# Nanobody variants against Ruegeria HisA1

The target was HisA1 from Ruegeria sp., the 1-(5-phosphoribosyl)-5-[(5-phosphoribosylamino)methylideneamino] imidazole-4-carboxamide isomerase of histidine biosynthesis. The site comprised loops and a strand near its N-terminus, together with neighbouring helices.

Target sequence: MMIYPTMELLDGRCVTLDKGNLDAPMIWHVDPVETAKGFAEAGAEWMHLTDFNALQGDSSNQDLVEELIRTAGLPIQLGGGIRSREQAEFWIEKGVGRVVIGTMAAYDPAAVAELAKYYPDQVVLAVDVWQGQVMTEGWRKSGAWTPEAFVKAFGNAPFAGILVTDIDSDMSDLDAQLGLISGLAEQAHSPVIASGVVRSKDDISRLKYLPNISGALVGRALFNKTITLEEAMETAQPNPEPVAEFL

Starting binder, a 119-residue nanobody (VHH): EVQLVESGGGLVQPGGSLTLSCAASGFTVSSTYLAWYRQAPGKKRELVAGITKGGMTVYRDSVRGRFTISRDNAKNSVYLQMNSLRAEDTAVYYCVTYTHEGMKHFDYWGQGTLVTVSS

Predicted structure:
Amino acid sequence: MMIYPTMELLDGRCVTLDKGNLDAPMIWHVDPVETAKGFAEAGAEWMHLTDFNALQGDSSNQDLVEELIRTAGLPIQLGGGIRSREQAEFWIEKGVGRVVIGTMAAYDPAAVAELAKYYPDQVVLAVDVWQGQVMTEGWRKSGAWTPEAFVKAFGNAPFAGILVTDIDSDMSDLDAQLGLISGLAEQAHSPVIASGVVRSKDDISRLKYLPNISGALVGRALFNKTITLEEAMETAQPNPEPVAEFL
Amino acid sequence: EVQLVESGGGLVQPGGSLTLSCAASGFTVSSTYLAWYRQAPGKKRELVAGITKGGMTVYRDSVRGRFTISRDNAKNSVYLQMNSLRAEDTAVYYCVTYTHEGMKHFDYWGQGTLVTVSS
Repeated sequence: MMIYPTMELLDGRCVTLDKGNLDAPMIWHVDPVETAKGFAEAGAEWMHLTDFNALQGDSSNQDLVEELIRTAGLPIQLGGGIRSREQAEFWIEKGVGRVVIGTMAAYDPAAVAELAKYYPDQVVLAVDVWQGQVMTEGWRKSGAWTPEAFVKAFGNAPFAGILVTDIDSDMSDLDAQLGLISGLAEQAHSPVIASGVVRSKDDISRLKYLPNISGALVGRALFNKTITLEEAMETAQPNPEPVAEFL
Repeated sequence: EVQLVESGGGLVQPGGSLTLSCAASGFTVSSTYLAWYRQAPGKKRELVAGITKGGMTVYRDSVRGRFTISRDNAKNSVYLQMNSLRAEDTAVYYCVTYTHEGMKHFDYWGQGTLVTVSS
């Protein structure tokens, strides 16, 4: 199972949001470029990057995101404010590894399915869930979709991944979160990536035994130092654990 | 003690220029994120420009190309060069930094400096 060290940007800062609340971010006092280089140095194969300014239609972070793409030393999957083919192509031309698309996919599934076909291995579908509904517009608007219907609407479209986020993670029962993600993974025709469910090593261990979970985002737990990136990646490895050594 | 002291605000005509300064004490400006925020009457505080520890800059779209944030590590100061000023740039401008102690985080704001753009 792949670990995606996750960085979220607001106003040029690494942040964590509680339930998408942009007015009271938890601010991590680290340099974004140094932090991303640290992910590469630790041996991560990918990182996930969310631009919360871009999600709101604000390009304040654009130069910083371009610098991260150029210098982080690992491929980036980028989400936030990618709402057209032209915007997706802009970032692909800048050298981003994957574009993560949510709102556009909810409003025009056919266009996003075509984009995934045109850019193989470069398009990730975002499925942002709050209280059983797919959220759009930066988590401000409940859409017309259940998560199951939304994923099904794309059929066999060749996404690089399906990123499932439970927005209500701070108040959710972890078993319910894992049930949602596992249920979507059973019906999906692309690899599922879990988001918002890793708080400790134990959560990684639970995820790696679920069928069709290809990866997990790890953000808050890295920045608050509950787990190191090395520990997360080691725990996520396939476990041919030897039969107990008696002790 | 962390302190931020803004200066350089004033009245300026549309199309004019102004340089805001922020003198920092109690920390080194190269060791943290610093930003300029502004607040117009009846509006929320909004980012104008920020500079990361590593020296990368971020700008609000409405000021990109007109404003430049910079820092001087030797003077422990942060600047905002404001060019081609418009009436909508009228606001109180704040210098801001963020620090932490363990898992507690702190934001420090200066007292603000008023910029009025008016003929």

Numbering runs sequentially along each chain and follows no antibody scheme. At the start, the binder's CDR3 lay along target residues Met26 to His29, while CDR2 met target Asp31, Ser60, Leu64 and Glu67. CDR1 and framework residues gathered around target Asp11.

Every structure and every statement about binding here came from a computed prediction, with nothing measured. Each mutant was made from, and compared with, the best design so far, called the template.

## 1. His100Tyr

Binder His100, in CDR3, rested against target His29 and was changed to tyrosine. By the model, the mutant was about as likely to bind as the template, and the change was not kept. Tyr100 also lay against target His29, suggesting that one ring stood in for the other without adding much.

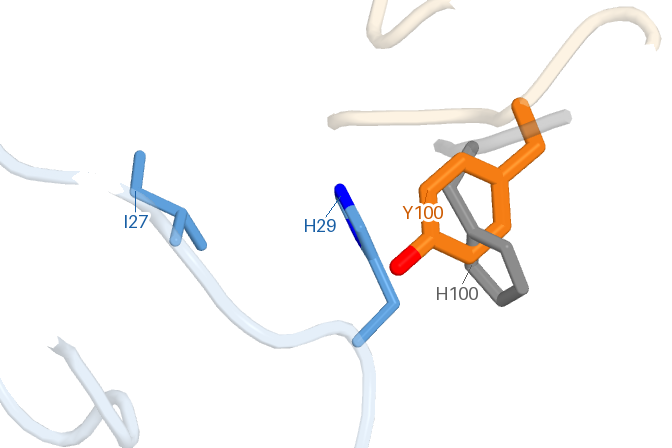
His100Tyr near target Ile27 and His29, with the old side chain in gray, the new one in orange and target residues in blue. Dashes in these pictures mark polar contacts in a single prediction; a bond that most other predictions lack is treated as absent in the text.

## 2. His100Asn

The same histidine, in contact with target His29, was replaced by the smaller asparagine. This was predicted to destabilize the complex, so the template stood. Asn100 still touched target His29 and hydrogen-bonded to it through its own backbone, but binder Tyr98 lost its hydrogen bond to target Arg13. The short amide may have shifted CDR3 at its neighbour's expense.

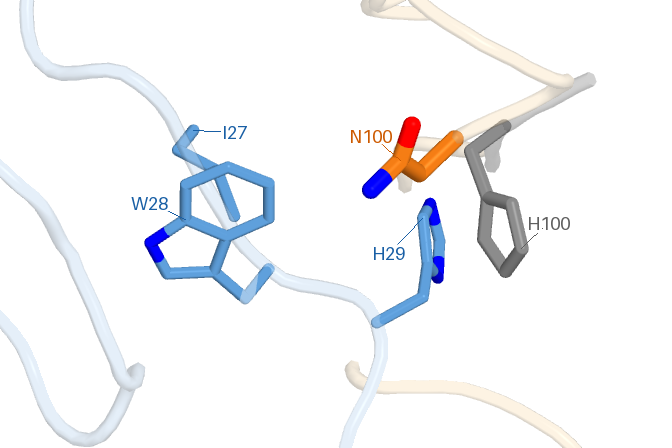
His100Asn with target Ile27, Trp28 and His29.

## 3. His100Gln

Glutamine, one methylene longer than asparagine, took the place of binder His100 against target His29. The model rated this mutant more likely to bind, and it became the template. Gln100 maintained the contact, while binder Tyr98 stopped packing against that histidine and binder Thr99 lost its backbone hydrogen bond to it. These contacts did not explain the gain, though a longer, flexible amide may have fitted more easily than a short amide or a ring.

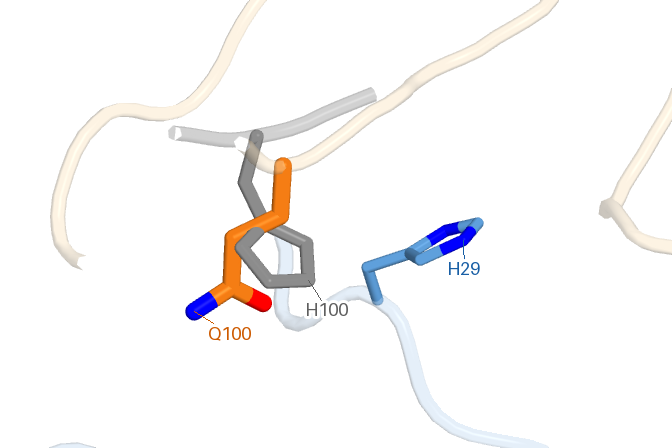
His100Gln beside target His29.

## 4. Thr52Arg

Binder Thr52, in CDR2, hydrogen-bonded to target Asp31 and touched target Pro32. Changing it to arginine was predicted to destabilize the complex severely, and threonine stayed. The model could not place the mutant reliably, so no new contacts could be assigned. Although arginine can pair with aspartate, it was probably too long for this spot.

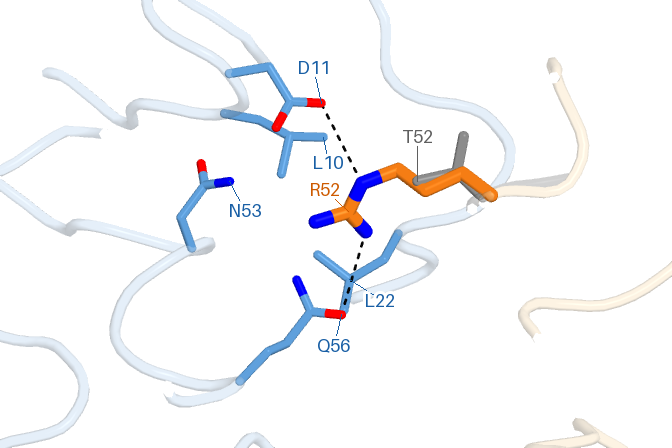
Thr52Arg, with the old binder laid onto the new pose and target Leu10, Asp11, Leu22, Asn53 and Gln56 drawn.

## 5. Val58Thr

Binder Val58, also in CDR2, sat against target Gly12, Ser60 and Leu64. With threonine there, the nanobody was far less likely to bind by the model, and the change was dropped. No dependable arrangement of the complex emerged. Threonine has nearly valine's shape, so the likely cost was burying a hydroxyl where a methyl group had been.

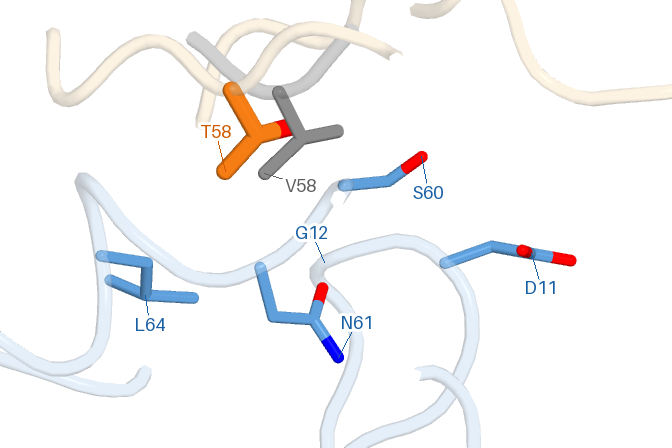
Val58Thr among target Asp11, Gly12, Ser60, Asn61 and Leu64.

## 6. His105Thr

In the template, binder His105 of CDR3 hydrogen-bonded to the backbone of target Ile27 and leaned on target Trp28. Its change to threonine was predicted to stabilize the complex and was carried forward.

Thr105 preserved the hydrogen bond and now packed against target Ile27. Elsewhere, binder Gln100 gained a hydrogen bond to the backbone of target His29, and binder Lys44 lost a salt bridge to target Asp23. The compact side chain may have let CDR3 settle better along the target loop.

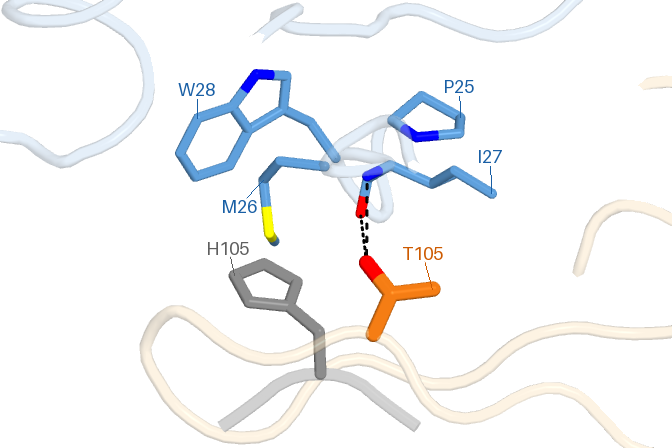
His105Thr alongside target Pro25, Met26, Ile27 and Trp28.

## 7. Val58Met

Methionine replaced binder Val58, which still touched target Gly12, Ser60 and Leu64. Binding became much less likely, by the model, and the template was retained. The predicted placement was too uncertain to give contacts. Methionine is nonpolar but longer and unbranched, so together with Val58Thr this suggested that both shape and hydrophobicity mattered here.

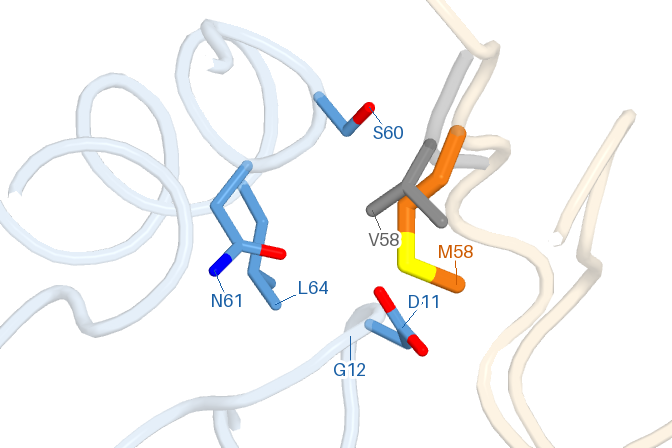
Val58Met with target Asp11, Gly12, Ser60, Asn61 and Leu64.

## 8. Met103Glu

Binder Met103, in CDR3, lay against target Trp28 and Asn224 and was changed to glutamate. The prediction was a more stable complex, making this mutant the new template. Glu103 retained that packing and added a salt bridge to target Arg220 and a hydrogen bond to target Asn224. A polar tip probably suited these polar helix residues better than methionine's thioether.

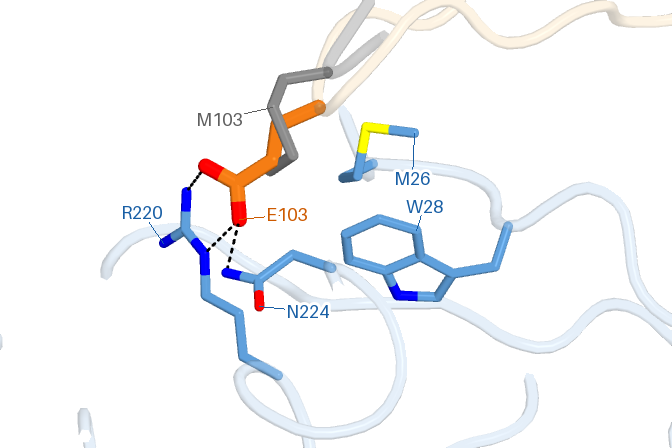
Met103Glu near target Met26, Trp28, Arg220 and Asn224.

## 9. Thr32Asn and Lys53Gln

This mutant combined Thr32Asn in CDR1 with Lys53Gln in CDR2. Binder Thr32 had only grazed target His29, and binder Lys53 had rested on target Asp31. The pair made binding slightly more likely, by the model, and both changes entered the template.

Asn32 made fuller contact with target His29. Gln53 stayed against target Asp31 and added a hydrogen bond to the backbone of target Val30. Either could have helped, but neither was tested alone.

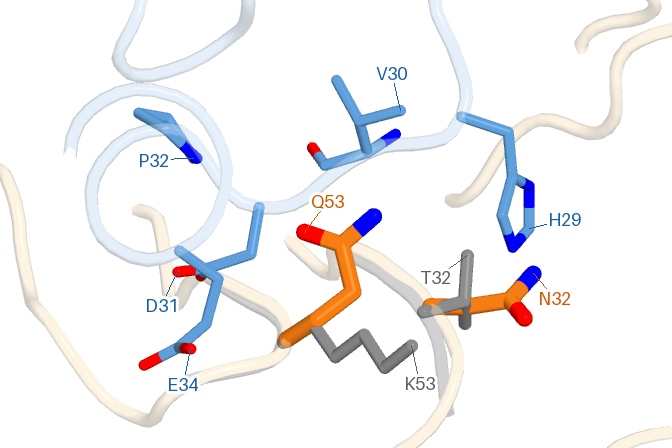
Thr32Asn and Lys53Gln with target His29, Val30, Asp31, Pro32 and Glu34.

## 10. Glu103Gln

Binder Glu103 touched target Trp28, hydrogen-bonded to target Asn224 and formed a salt bridge with target Arg220. Swapping it for neutral glutamine left the predicted stability about the same, and glutamate remained in the template.

Gln103 kept only the packing against target Asn224, and binder Ser31 and Gln100 each gave up an interaction with target His29. The salt bridge thus appeared dispensable, and the earlier gain over methionine may have owed more to polarity than to charge.

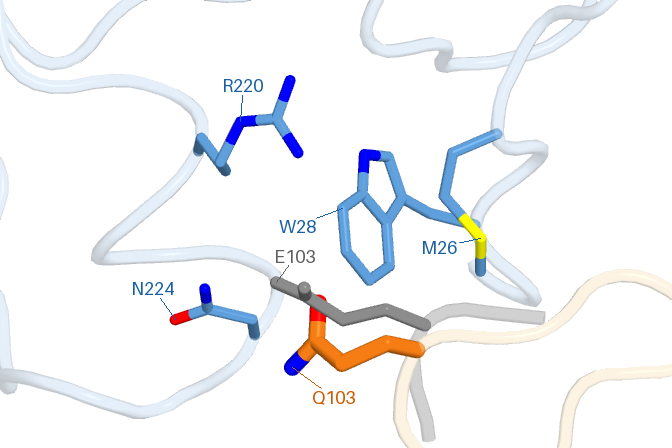
Glu103Gln beside target Met26, Trp28, Arg220 and Asn224.

## 11. Met56Ser

Binder Met56, in CDR2, lay across target Leu64 and Glu67 on a helix and was shortened to serine. A slight stabilization of the complex was predicted, and the change was kept. Ser56 traded the packing for a hydrogen bond to target Glu67. A small hydroxyl was plausibly a better neighbour for that carboxylate than a long nonpolar chain.

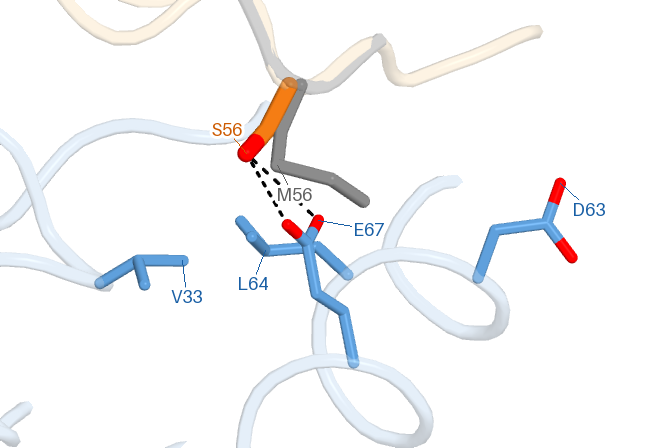
Met56Ser near target Val33, Asp63, Leu64 and Glu67.

## 12. Tyr33Arg and Val58Lys

Tyr33Arg in CDR1 and Val58Lys in CDR2 were made together. Binder Tyr33 had hydrogen-bonded to the backbone of target Asp11 and covered target Gly12 and Arg13, while binder Val58 had touched target Gly12 and Leu64. The model judged the mutant far less likely to bind, and neither change was adopted.

There was no trustworthy pose to inspect. Arg33 may have been repelled by target Arg13, and Lys58 put a long, charged chain where threonine and methionine had already fared badly. The separate effects could not be told apart.

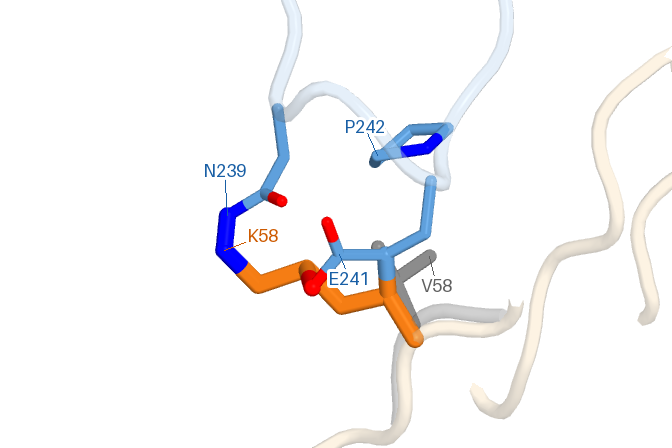
Val58Lys, with the old binder laid onto the new pose and target Asn239, Glu241 and Pro242 drawn.

## 13. Thr52Tyr

Tyrosine replaced binder Thr52, which hydrogen-bonded to target Asp31 and sat against target Pro32. The change was predicted to destabilize the complex greatly and was discarded. The model found no convincing way to seat the binder. Tyrosine carries its hydroxyl much farther out than threonine does, and, as with arginine, bulk was the likely problem.

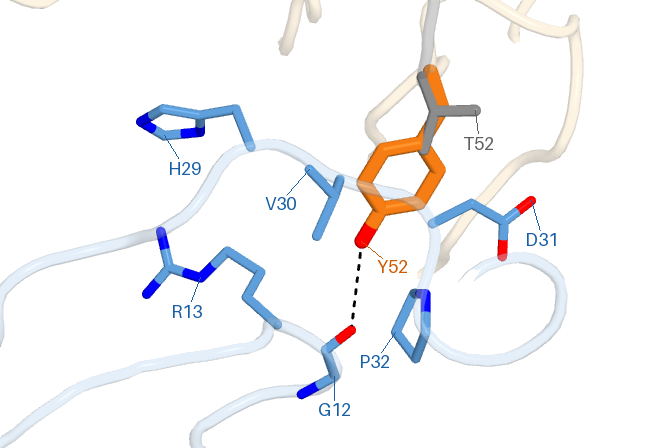
Thr52Tyr, with the old binder laid onto the new pose and target Gly12, Arg13, His29, Val30, Asp31 and Pro32 drawn.

## 14. Thr105Met

Binder Thr105, which touched target Ile27 and hydrogen-bonded to its backbone, was changed to methionine. The modelled likelihood of binding hardly moved, so the template was left as it was. Met105 lost the hydrogen bond but spread over target Met26 and Ile27, while binder Asn32 switched from packing to hydrogen bonding with target His29. The broader packing may have offset the lost bond.

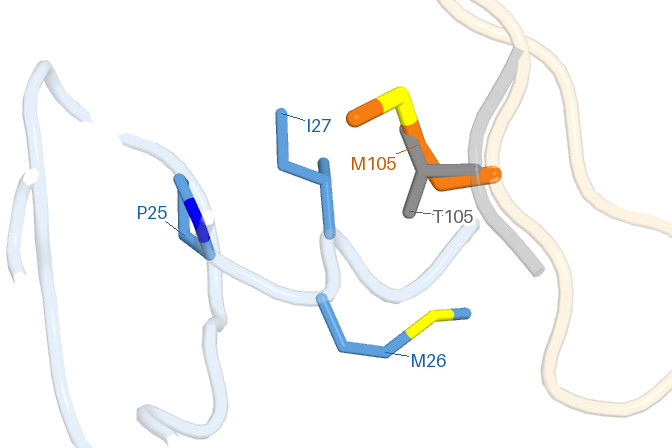
Thr105Met alongside target Pro25, Met26 and Ile27.

## The final design

The best design was mutant 11, which carried Thr32Asn, Lys53Gln, Met56Ser, His100Gln, Met103Glu and His105Thr. By the model it was far more likely to bind than the starting nanobody, and its interface was predicted with confidence.

Final sequence: EVQLVESGGGLVQPGGSLTLSCAASGFTVSSNYLAWYRQAPGKKRELVAGITQGGSTVYRDSVRGRFTISRDNAKNSVYLQMNSLRAEDTAVYYCVTYTQEGEKTFDYWGQGTLVTVSS

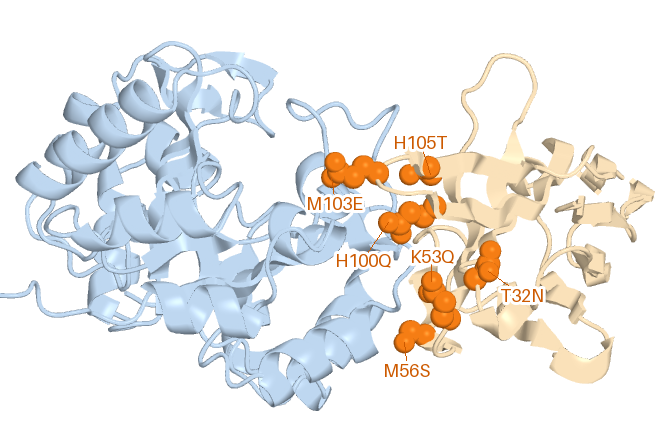
The whole final complex, with the target in pale blue, the binder in pale orange and the side chains that differ from the start as orange spheres.

## What the predictions favored

The predictions favored compact side chains at two sensitive CDR2 positions: threonine at 52, against target Asp31 and Pro32, and valine at 58, against target Gly12 and Leu64. They argued strongly against bulky residues at 52 and against polar or longer ones at 58.

In CDR3 they favored polar side chains that followed the target loop from Met26 to His29. Glutamine did best at binder position 100, and asparagine worst. At 103, glutamate or glutamine served near target Arg220 and Asn224, with no evident need for charge. At 105, threonine's hydrogen bond and methionine's packing did about equally well on target Ile27. Smaller gains came from binder Ser56 facing target Glu67 and from binder Asn32 and Gln53 as a pair.

Other contacts were present in both the starting and final designs: binder Tyr33, Tyr37 and Leu47 around target Asp11, binder Tyr98 on target Arg13, and binder Arg64 paired with target Asp63. None of these residues was changed alone, so their individual importance remained untested. Overall, the predictions favored preserving the close fit of binder Thr52 and Val58 while tuning the polar contacts around it.